# Fitting a minibinder to 5-formyltetrahydrofolate cyclo-ligase

This site poses a problem of mixed chemistry: an arginine-rich helix, an acidic loop, a glycine-rich loop and several hydrophobic patches all face one binder. The target is 5-formyltetrahydrofolate cyclo-ligase from Selenomonadales, and the binder is a helical protein of 83 residues.

Target sequence: MTQGALQEEKQRLRREMREKRRSLSAAEVASRSAQIASQFCCWPLYQDSGTVMFYLSMPDEVQTECMIQDALRRKKRVCVPLLGEKYGEMTAATITNLDDLVIGKLGLKMPDPGKTGIISPADIDVVVVPAVAFDRAGNRLGMGAGYYDRFLAQAQGCLSLGVTWACQLVDKIPAEEYDIRMQWLLTEEGFWSCSGEG

Starting binder: MAFFDVKKFIKALDKGAPDAEKKIRELIEEYRKAGGNPLLEKSAAVMEKILERRFSEKDAGKLTPEEEEALDDIDDFIFYEIR

In silico complex, binder last:
């Protein structure tokens, strides 16, 4: 497959997944997110973890608020992505309360700088990862900048959990040399172990 | 502003809202300061083109399919790449 054909297939998938994501009503987002959160919070690998990284959800994706609140209630260390100064650079920043968020770069919510610390990726036990799409081998389709791939390469020993809607699981995502595969997937339909020969 | 929404500001610009142009120029500047991100550069260019054409075209805020895709790609970048 030529490089140009690979990029065209990825862009076709991005358009298809965008349409599927945008077709969900607010009630469907809430219901499916609650199913995902219930399964996540009962997952033994999460329950046994000390430090968990979540993305801060926006309105029409899988909502992470309930998962974050459960982790804080259990006294786990919770962190979220924070953009670095250079393109492709992402660090992990602690939060202790969802109410202490401020608006940072690109209008994104971030922890209050006076109330947060930076965590080494190597200290994170579970990373909850968003994507445009996943396949059941654990490949992730993003937007091509490699932020999570670079971050996860530094998070040796973490469990990577891709979280998405079931309709965003596809048969095959074109994989590239430096792509990091997810170890687990979670949708409203349940968990999938991506374990296998990698 | 809690969440980025370029299409909202473009719509407000078409209705003559006095702050919309200022907000769009602030977003252009912020995107270019983000340091060499191709998607942010493309979105900034789309916003500049819309600002330039608003005095010469009826419905200047109506997006072409190419402009729509560029803005959708940055939305997905924020959703899935940097969070």
């Amino acid at each position: 497959m030529t490089q140009g054909a690979l990029q065209e297939e990825k862009q076709r998938l991005r358009r298809e997944m965008r349409e599927k994501r945008r077709s969900l009503s607010a009630a469907e987002v809430a219901s499916r997110s609650a199913q995902i959160a219930s399964q996540f919070c009962c997952w033994p690998l999460y329950q046994d973890s000390g430090t968990v990284m979540f993305y801060l959800s926006m309105p029409d994706e899988v909502q992470t608020e309930c998962m974050i609140q459960d982790a804080l209630r259990r006294k786990k260390r919770v962190c979220v992505p924070l953009l670095g100064e250079k393109y492709g650079e992402m660090t992990a920043a602690t939060i202790t309360n969802l109410d202490d968020l401020v608006i940072g770069k690109l209008g994104l919510k971030m922890p209050d700088p006076g109330k947060t610390g930076i965590i080494s990726p190597a200290d994170i036990d579970v990373v909850v990862v968003p994507a445009v799409a996943f396949d059941r081998a654990g490949n992730r389709l993003g937007m091509g900048a490699g932020y999570y791939d670079r971050f996860l390469a530094q998070a040796q020993g973490c469990l990577s959990l891709g979280v998405t809607w079931a309709c965003q699981l596809v048969d095959k995502i074109p994989a590239e040399e430096y792509d990091i595969r997810m170890q687990w997937l979670l949708t409203e339909e349940g968990f999938w172990s991506c374990s296998g020969e990698g | 502003m809690a969440f980025f929404d370029v299409k909202k500001f473009i719509k407000a610009l078409d209705k003559g809202a006095p702050d919309a142009e200022k907000k769009i120029r602030e977003l252009i500047e912020e995107y270019r300061k983000a340091g060499g991100n191709p998607l942010l550069e493309k979105s900034a260019a789309v916003m500049e083109k819309i600002l330039e054409r608003r005095f010469s075209e009826k419905d200047a805020g109506k997006l072409t399919p190419e402009e729509e895709e560029a803005l959708d790609d940055i939305d997905d970048f924020i959703f899935y790449e940097i969070r």

All structures and outcomes here are computed predictions, untested by experiment. Substitutions are always in the binder, and each mutant is compared with the incumbent, the best design so far.

## E81D, I82L and R83Q

Near the binder's C-terminus, E81 hydrogen-bonds to the backbone of the target's glycine-rich loop. I82 contacts target L83, L108 and Y147, and R83 pairs with target E61. Predicted affinity is higher, and the mutant becomes the incumbent.

D81 bonds to the backbone of target M143, G144 and A145 and gains a salt bridge with R140. L82 stays against target L108 and Y147, while Q83 bonds to the target's K109 backbone. The shorter acid may fit better, though its effect is not isolated.

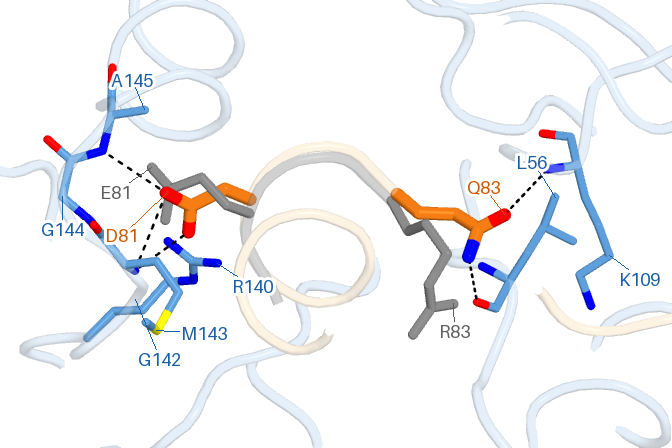
E81D and R83Q (old side chains gray, new orange) beside target K109, R140 and G142 to A145 (blue). These views use one predicted model apiece and draw its polar contacts as dashes; the text counts only contacts that most of the models share.

## L39T, D72N and Q83H

L39 touches target M143, D72 pairs with target R22, and Q83 bonds to target K109. Predicted affinity falls sharply. No reliable pose emerges, so contacts cannot identify the cause.

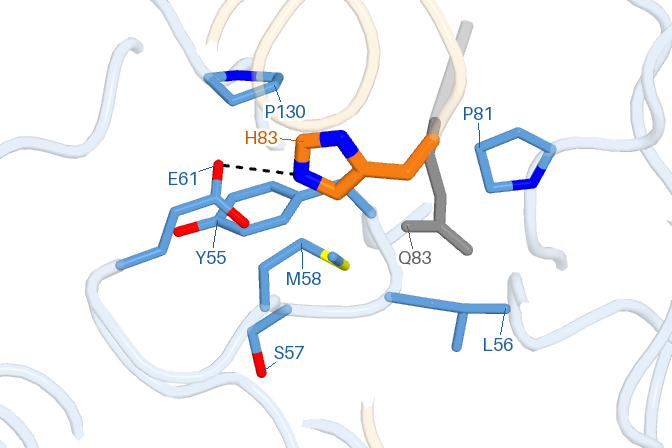
Q83H near target Y55, L56 and M58.

## G36N and D81A

Loop residue G36 grazes target Y87, while D81 holds target R140 and the glycine-rich loop. This mutant has far lower predicted affinity and no dependable pose. Losing the carboxylate is a plausible cause, but G36N may contribute.

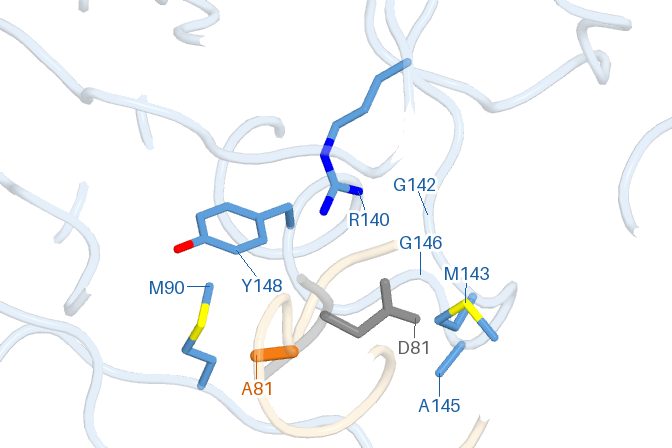
D81A, laid onto the incumbent's pose, with target R140, M143 and A145.

## L40F and Y80F

L40, in helix 3, skims target L106. Y80, in helix 4, lies against target P130, A131 and V132 and hydrogen-bonds to R21. Predicted affinity rises, and both substitutions are kept.

F40 rests against target L106, and F80 stays in its pocket without the side-chain hydrogen bond. The hydroxyl seems dispensable, and fuller packing at position 40 may help.

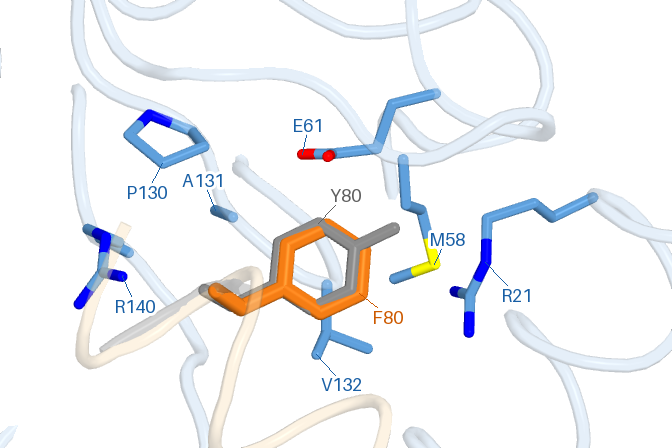
Y80F among target R21, P130, A131 and V132.

## A2L, E30R and L82Q

A2 brushes target I103 and K109, E30 bonds to the target's L106 backbone, and L82 meets target L83, L108 and Y147. The result is much lower predicted affinity. No pose can be trusted, so the cost of placing polar glutamine in a hydrophobic patch remains conjecture.

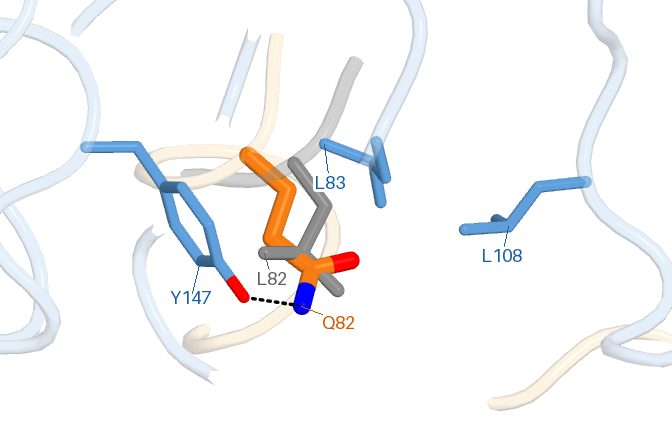
L82Q beside target L83, L108 and Y147.

## E30W, G36N and D73N

E30 bonds to target L106, G36 grazes target Y87, and D73 links target Q11 and R18. Predicted affinity drops steeply.

W30 touches target L106 without a hydrogen bond, and N36 finds no steady partner. N73 loses target Q11 and trades the R18 salt bridge for a hydrogen bond. These weakened polar links probably contribute.

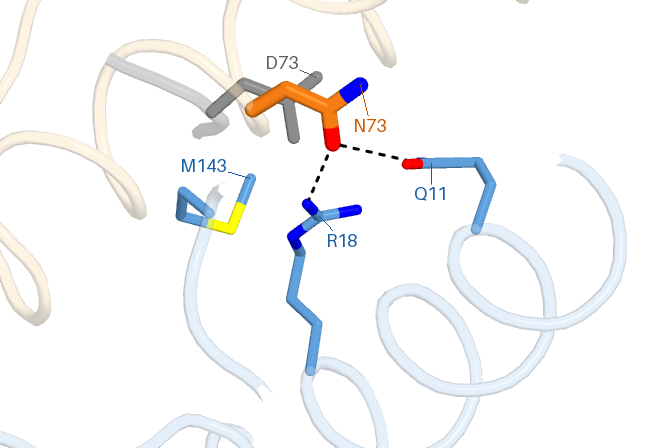
D73N with target Q11, R18 and M143.

## L39M, I78V and F79R

L39 now lacks a steady contact, while in helix 4, I78 touches target L108 and F79 touches target M58. Predicted affinity is higher, so all three carry forward.

M39 reaches target A145, and V78 retains target L108. R79 keeps target M58 and forms a salt bridge with D60, which may outweigh repulsion from nearby target R21. The credit cannot be divided.

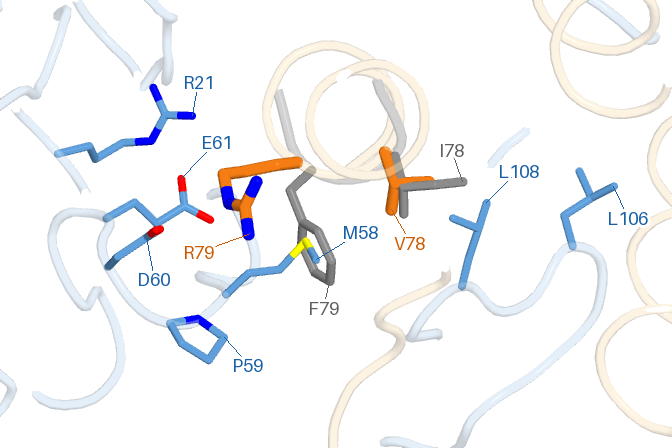
F79R and I78V with target R21, M58, D60 and L108.

## E30L and R79A

E30 bonds to the target's L106 backbone, and R79 pairs with target D60. The mutant comes out lower in predicted affinity.

L30 only brushes target K105 and L106. A79 still touches target M58 and E61 but has no salt bridge. Either lost polar interaction could explain the decline.

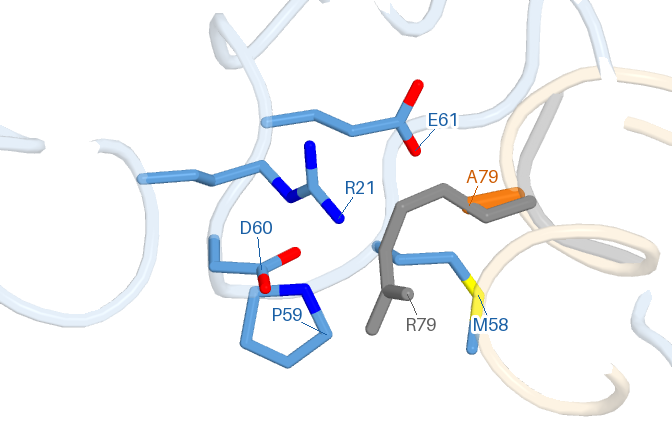
R79A beside target M58, D60 and E61.

## R79Q and F80W

R79 pairs with target D60, and F80 occupies the target's P130 to V132 pocket. Predicted affinity is far lower.

Q79 hydrogen-bonds to target D60 and E61, and W80 keeps the pocket contacts. Lost charge or an oversized ring may be responsible, but the contacts hardly explain so large a fall.

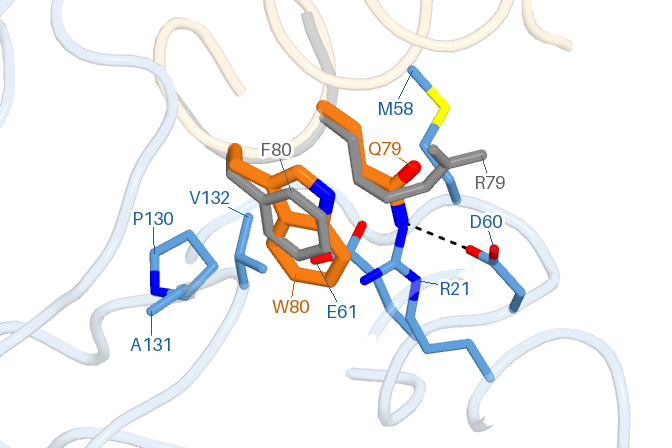
F80W and R79Q with target D60, E61 and P130 to V132.

## D5L

D5, in the binder's N-terminal loop, has no consistent target contact. Predicted affinity increases, giving a new incumbent.

L5 settles against target M58. This lone substitution earns the credit, probably because leucine offers the methionine a nonpolar surface.

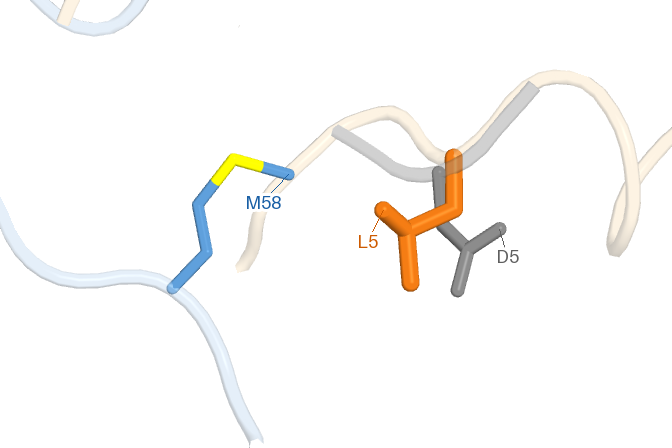
D5L next to target M58.

## A34L, D76E and R79E

A34 touches target Y87, D76 bridges target R18 and R21, and R79 pairs with target D60. A large decrease in predicted affinity follows.

L34 contacts target L106, and E76 preserves both salt bridges. E79 puts negative charge beside target D60 and E61, making repulsion a likely contributor.

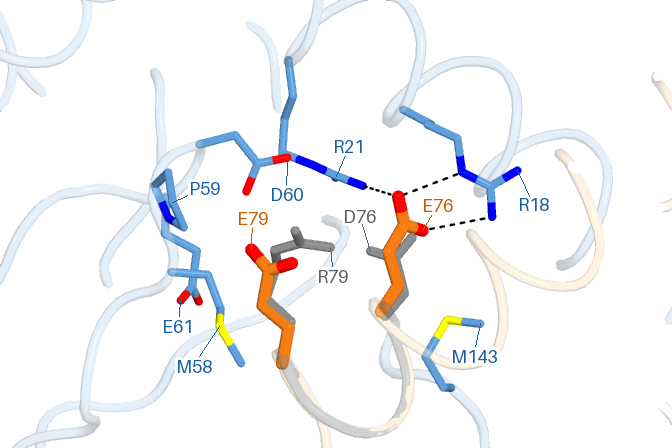
R79E and D76E with target R18, R21, D60 and E61.

## D72H, D76I and D81E

D72 pairs with target R22, D76 with target R18 and R21, and D81 with target R140. Predicted affinity is much lower, with no credible pose. Since the starting binder accommodates E81, removing two acids that face the arginine-rich helix seems the likelier cause.

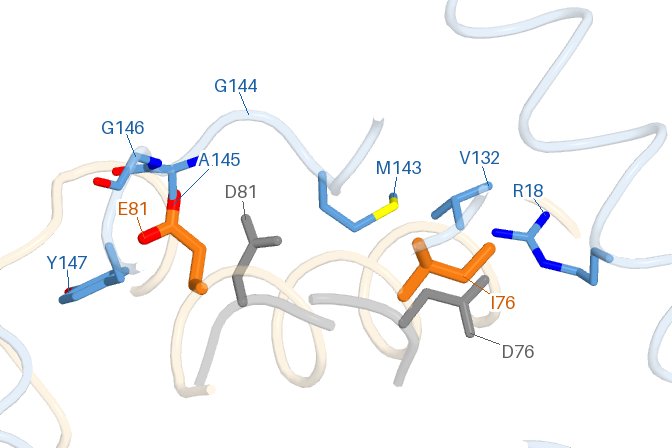
D81E and D76I, laid onto the incumbent's pose, with target R18 and M143 to Y147.

## D81L and Q83W

D81 engages target R140 and the glycine-rich loop, and Q83 bonds to the backbone of target L56 and K109. Predicted affinity falls far below the incumbent's.

The binder shifts, with L81 against target Y147 and W83 among target Y55, P81 and Y148. Hydrophobic packing apparently cannot replace the lost polar bonds.

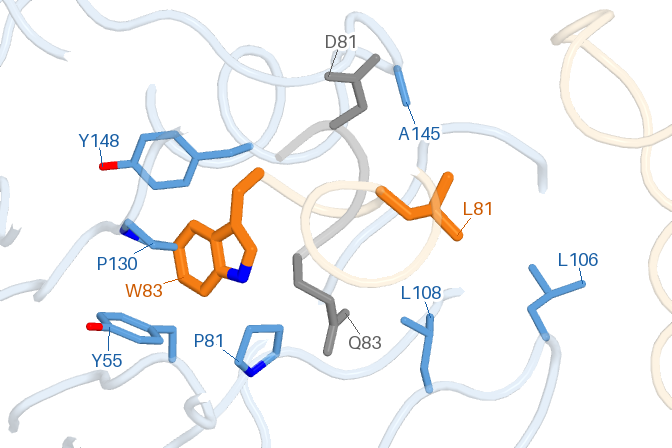
Q83W and D81L, with the old binder laid onto the new pose, near target Y55, P81 and Y148.

## D81R

Only D81 changes, the partner of target R140 and the M143 to A145 backbone. This brings much lower predicted affinity.

The pose moves, and R81 merely skims target L83, L108 and Y147. A long cation presumably cannot use a site where backbone amides and an arginine welcome an anion.

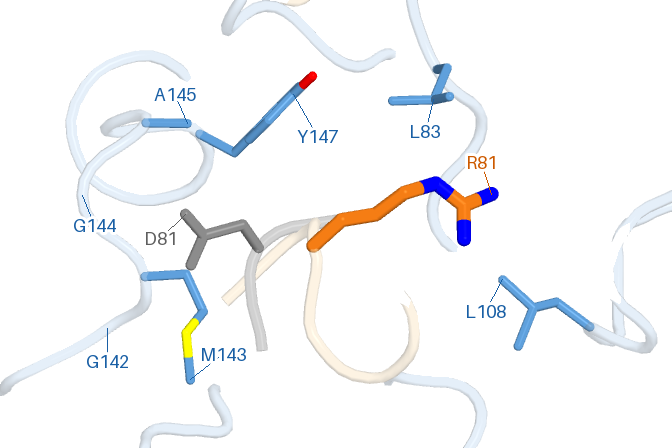
D81R with target L83, L108 and G142 to A145.

## F3L, G36Y and Q83W

F3 contacts target S57, M58 and K109, G36 shares a backbone hydrogen bond with target K86, and Q83 bonds to target L56 and K109. Predicted affinity declines greatly.

L3 meets target I103 instead, and Y36 only grazes target Y87. W83 lies against target L56 and K109 without those bonds, and binder D81 loses its salt bridge to target R140. Added bulk may disturb that anchor, though no substitution is isolated.

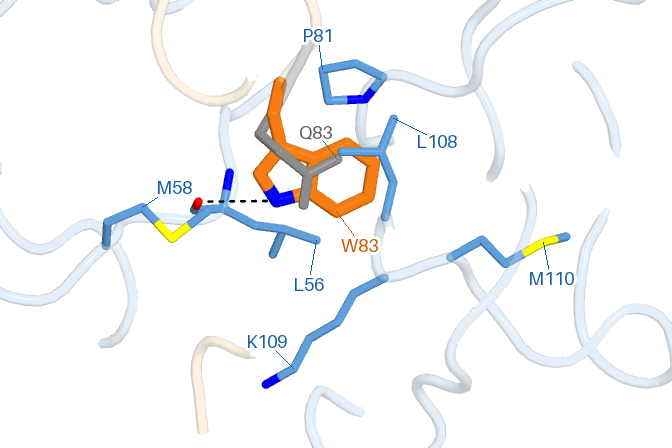
Q83W among target L56, P81, L108 and K109.

## Y31V, G36N and D73I

Y31 rests on target L106, G36 bonds to target K86, and D73 links target Q11 and R18. The mutant's predicted affinity is far lower.

In a shifted pose, V31 has no steady contact, N36 brushes target Y87, and I73 keeps only target M143. As with D73N, the lost charge may matter, but both mutants also carry G36N.

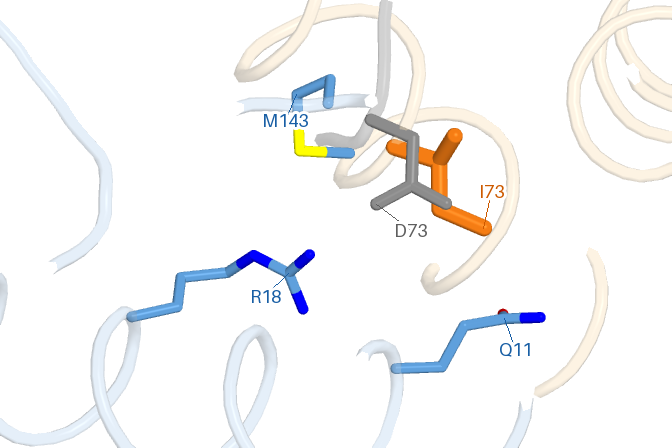
D73I beside target Q11, R18 and M143.

## F80I

F80 contacts target R21, P130, A131 and V132, and its backbone bonds to target R140. Predicted affinity is sharply lower.

I80 retains only target A131 and V132. The smaller, branched side chain probably fills the pocket less well than a phenyl ring.

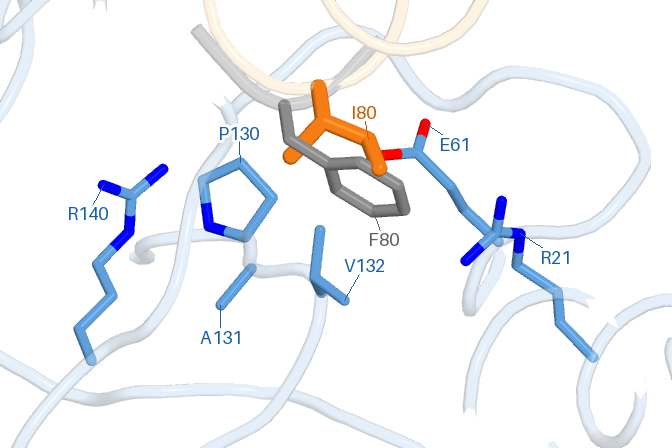
F80I with target R21, P130 to V132 and R140.

## The resulting binder

The best design carries D5L, L39M, L40F, I78V, F79R, Y80F, E81D, I82L and R83Q. Its interface is confidently modelled, and its predicted affinity is far higher than the starting binder's.

Final binder: MAFFLVKKFIKALDKGAPDAEKKIRELIEEYRKAGGNPMFEKSAAVMEKILERRFSEKDAGKLTPEEEEALDDIDDFVRFDLQ

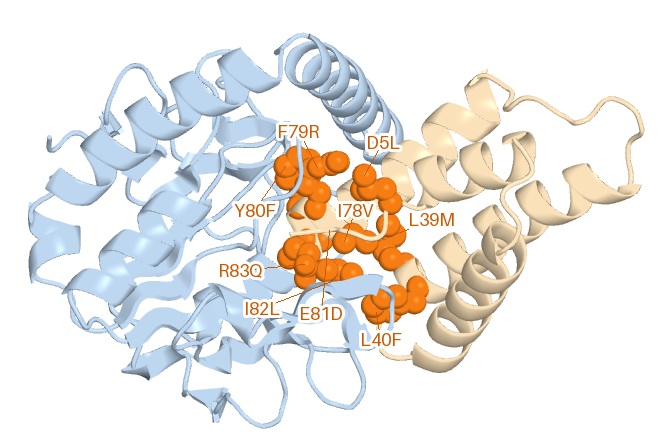
The final complex, with the target pale blue, the binder pale orange and side chains that differ from the start as orange spheres.

## What this target wants

The predictions favor an interface carried by binder helix 4. Single substitutions give the clearest support to an acid at position 81, here aspartate against target R140 and the glycine-rich loop, and a phenyl ring at 80. Outside that helix, they support leucine at 5 against target M58.

Combined substitutions suggest keeping acids at binder positions 72, 73 and 76 opposite the target's arginines, arginine at 79 beside target D60, leucine at 82 and glutamine at 83. Binder E30, Y31 and F40 surround target L106, and glycine at 36 may suit the close approach to target K86.

The predictions disfavor removing those acids, reversing the charge at binder position 79 or 81, shrinking the side chain at 80, or placing tryptophan at 80 or 83. Of these, only D81R and F80I are tested alone.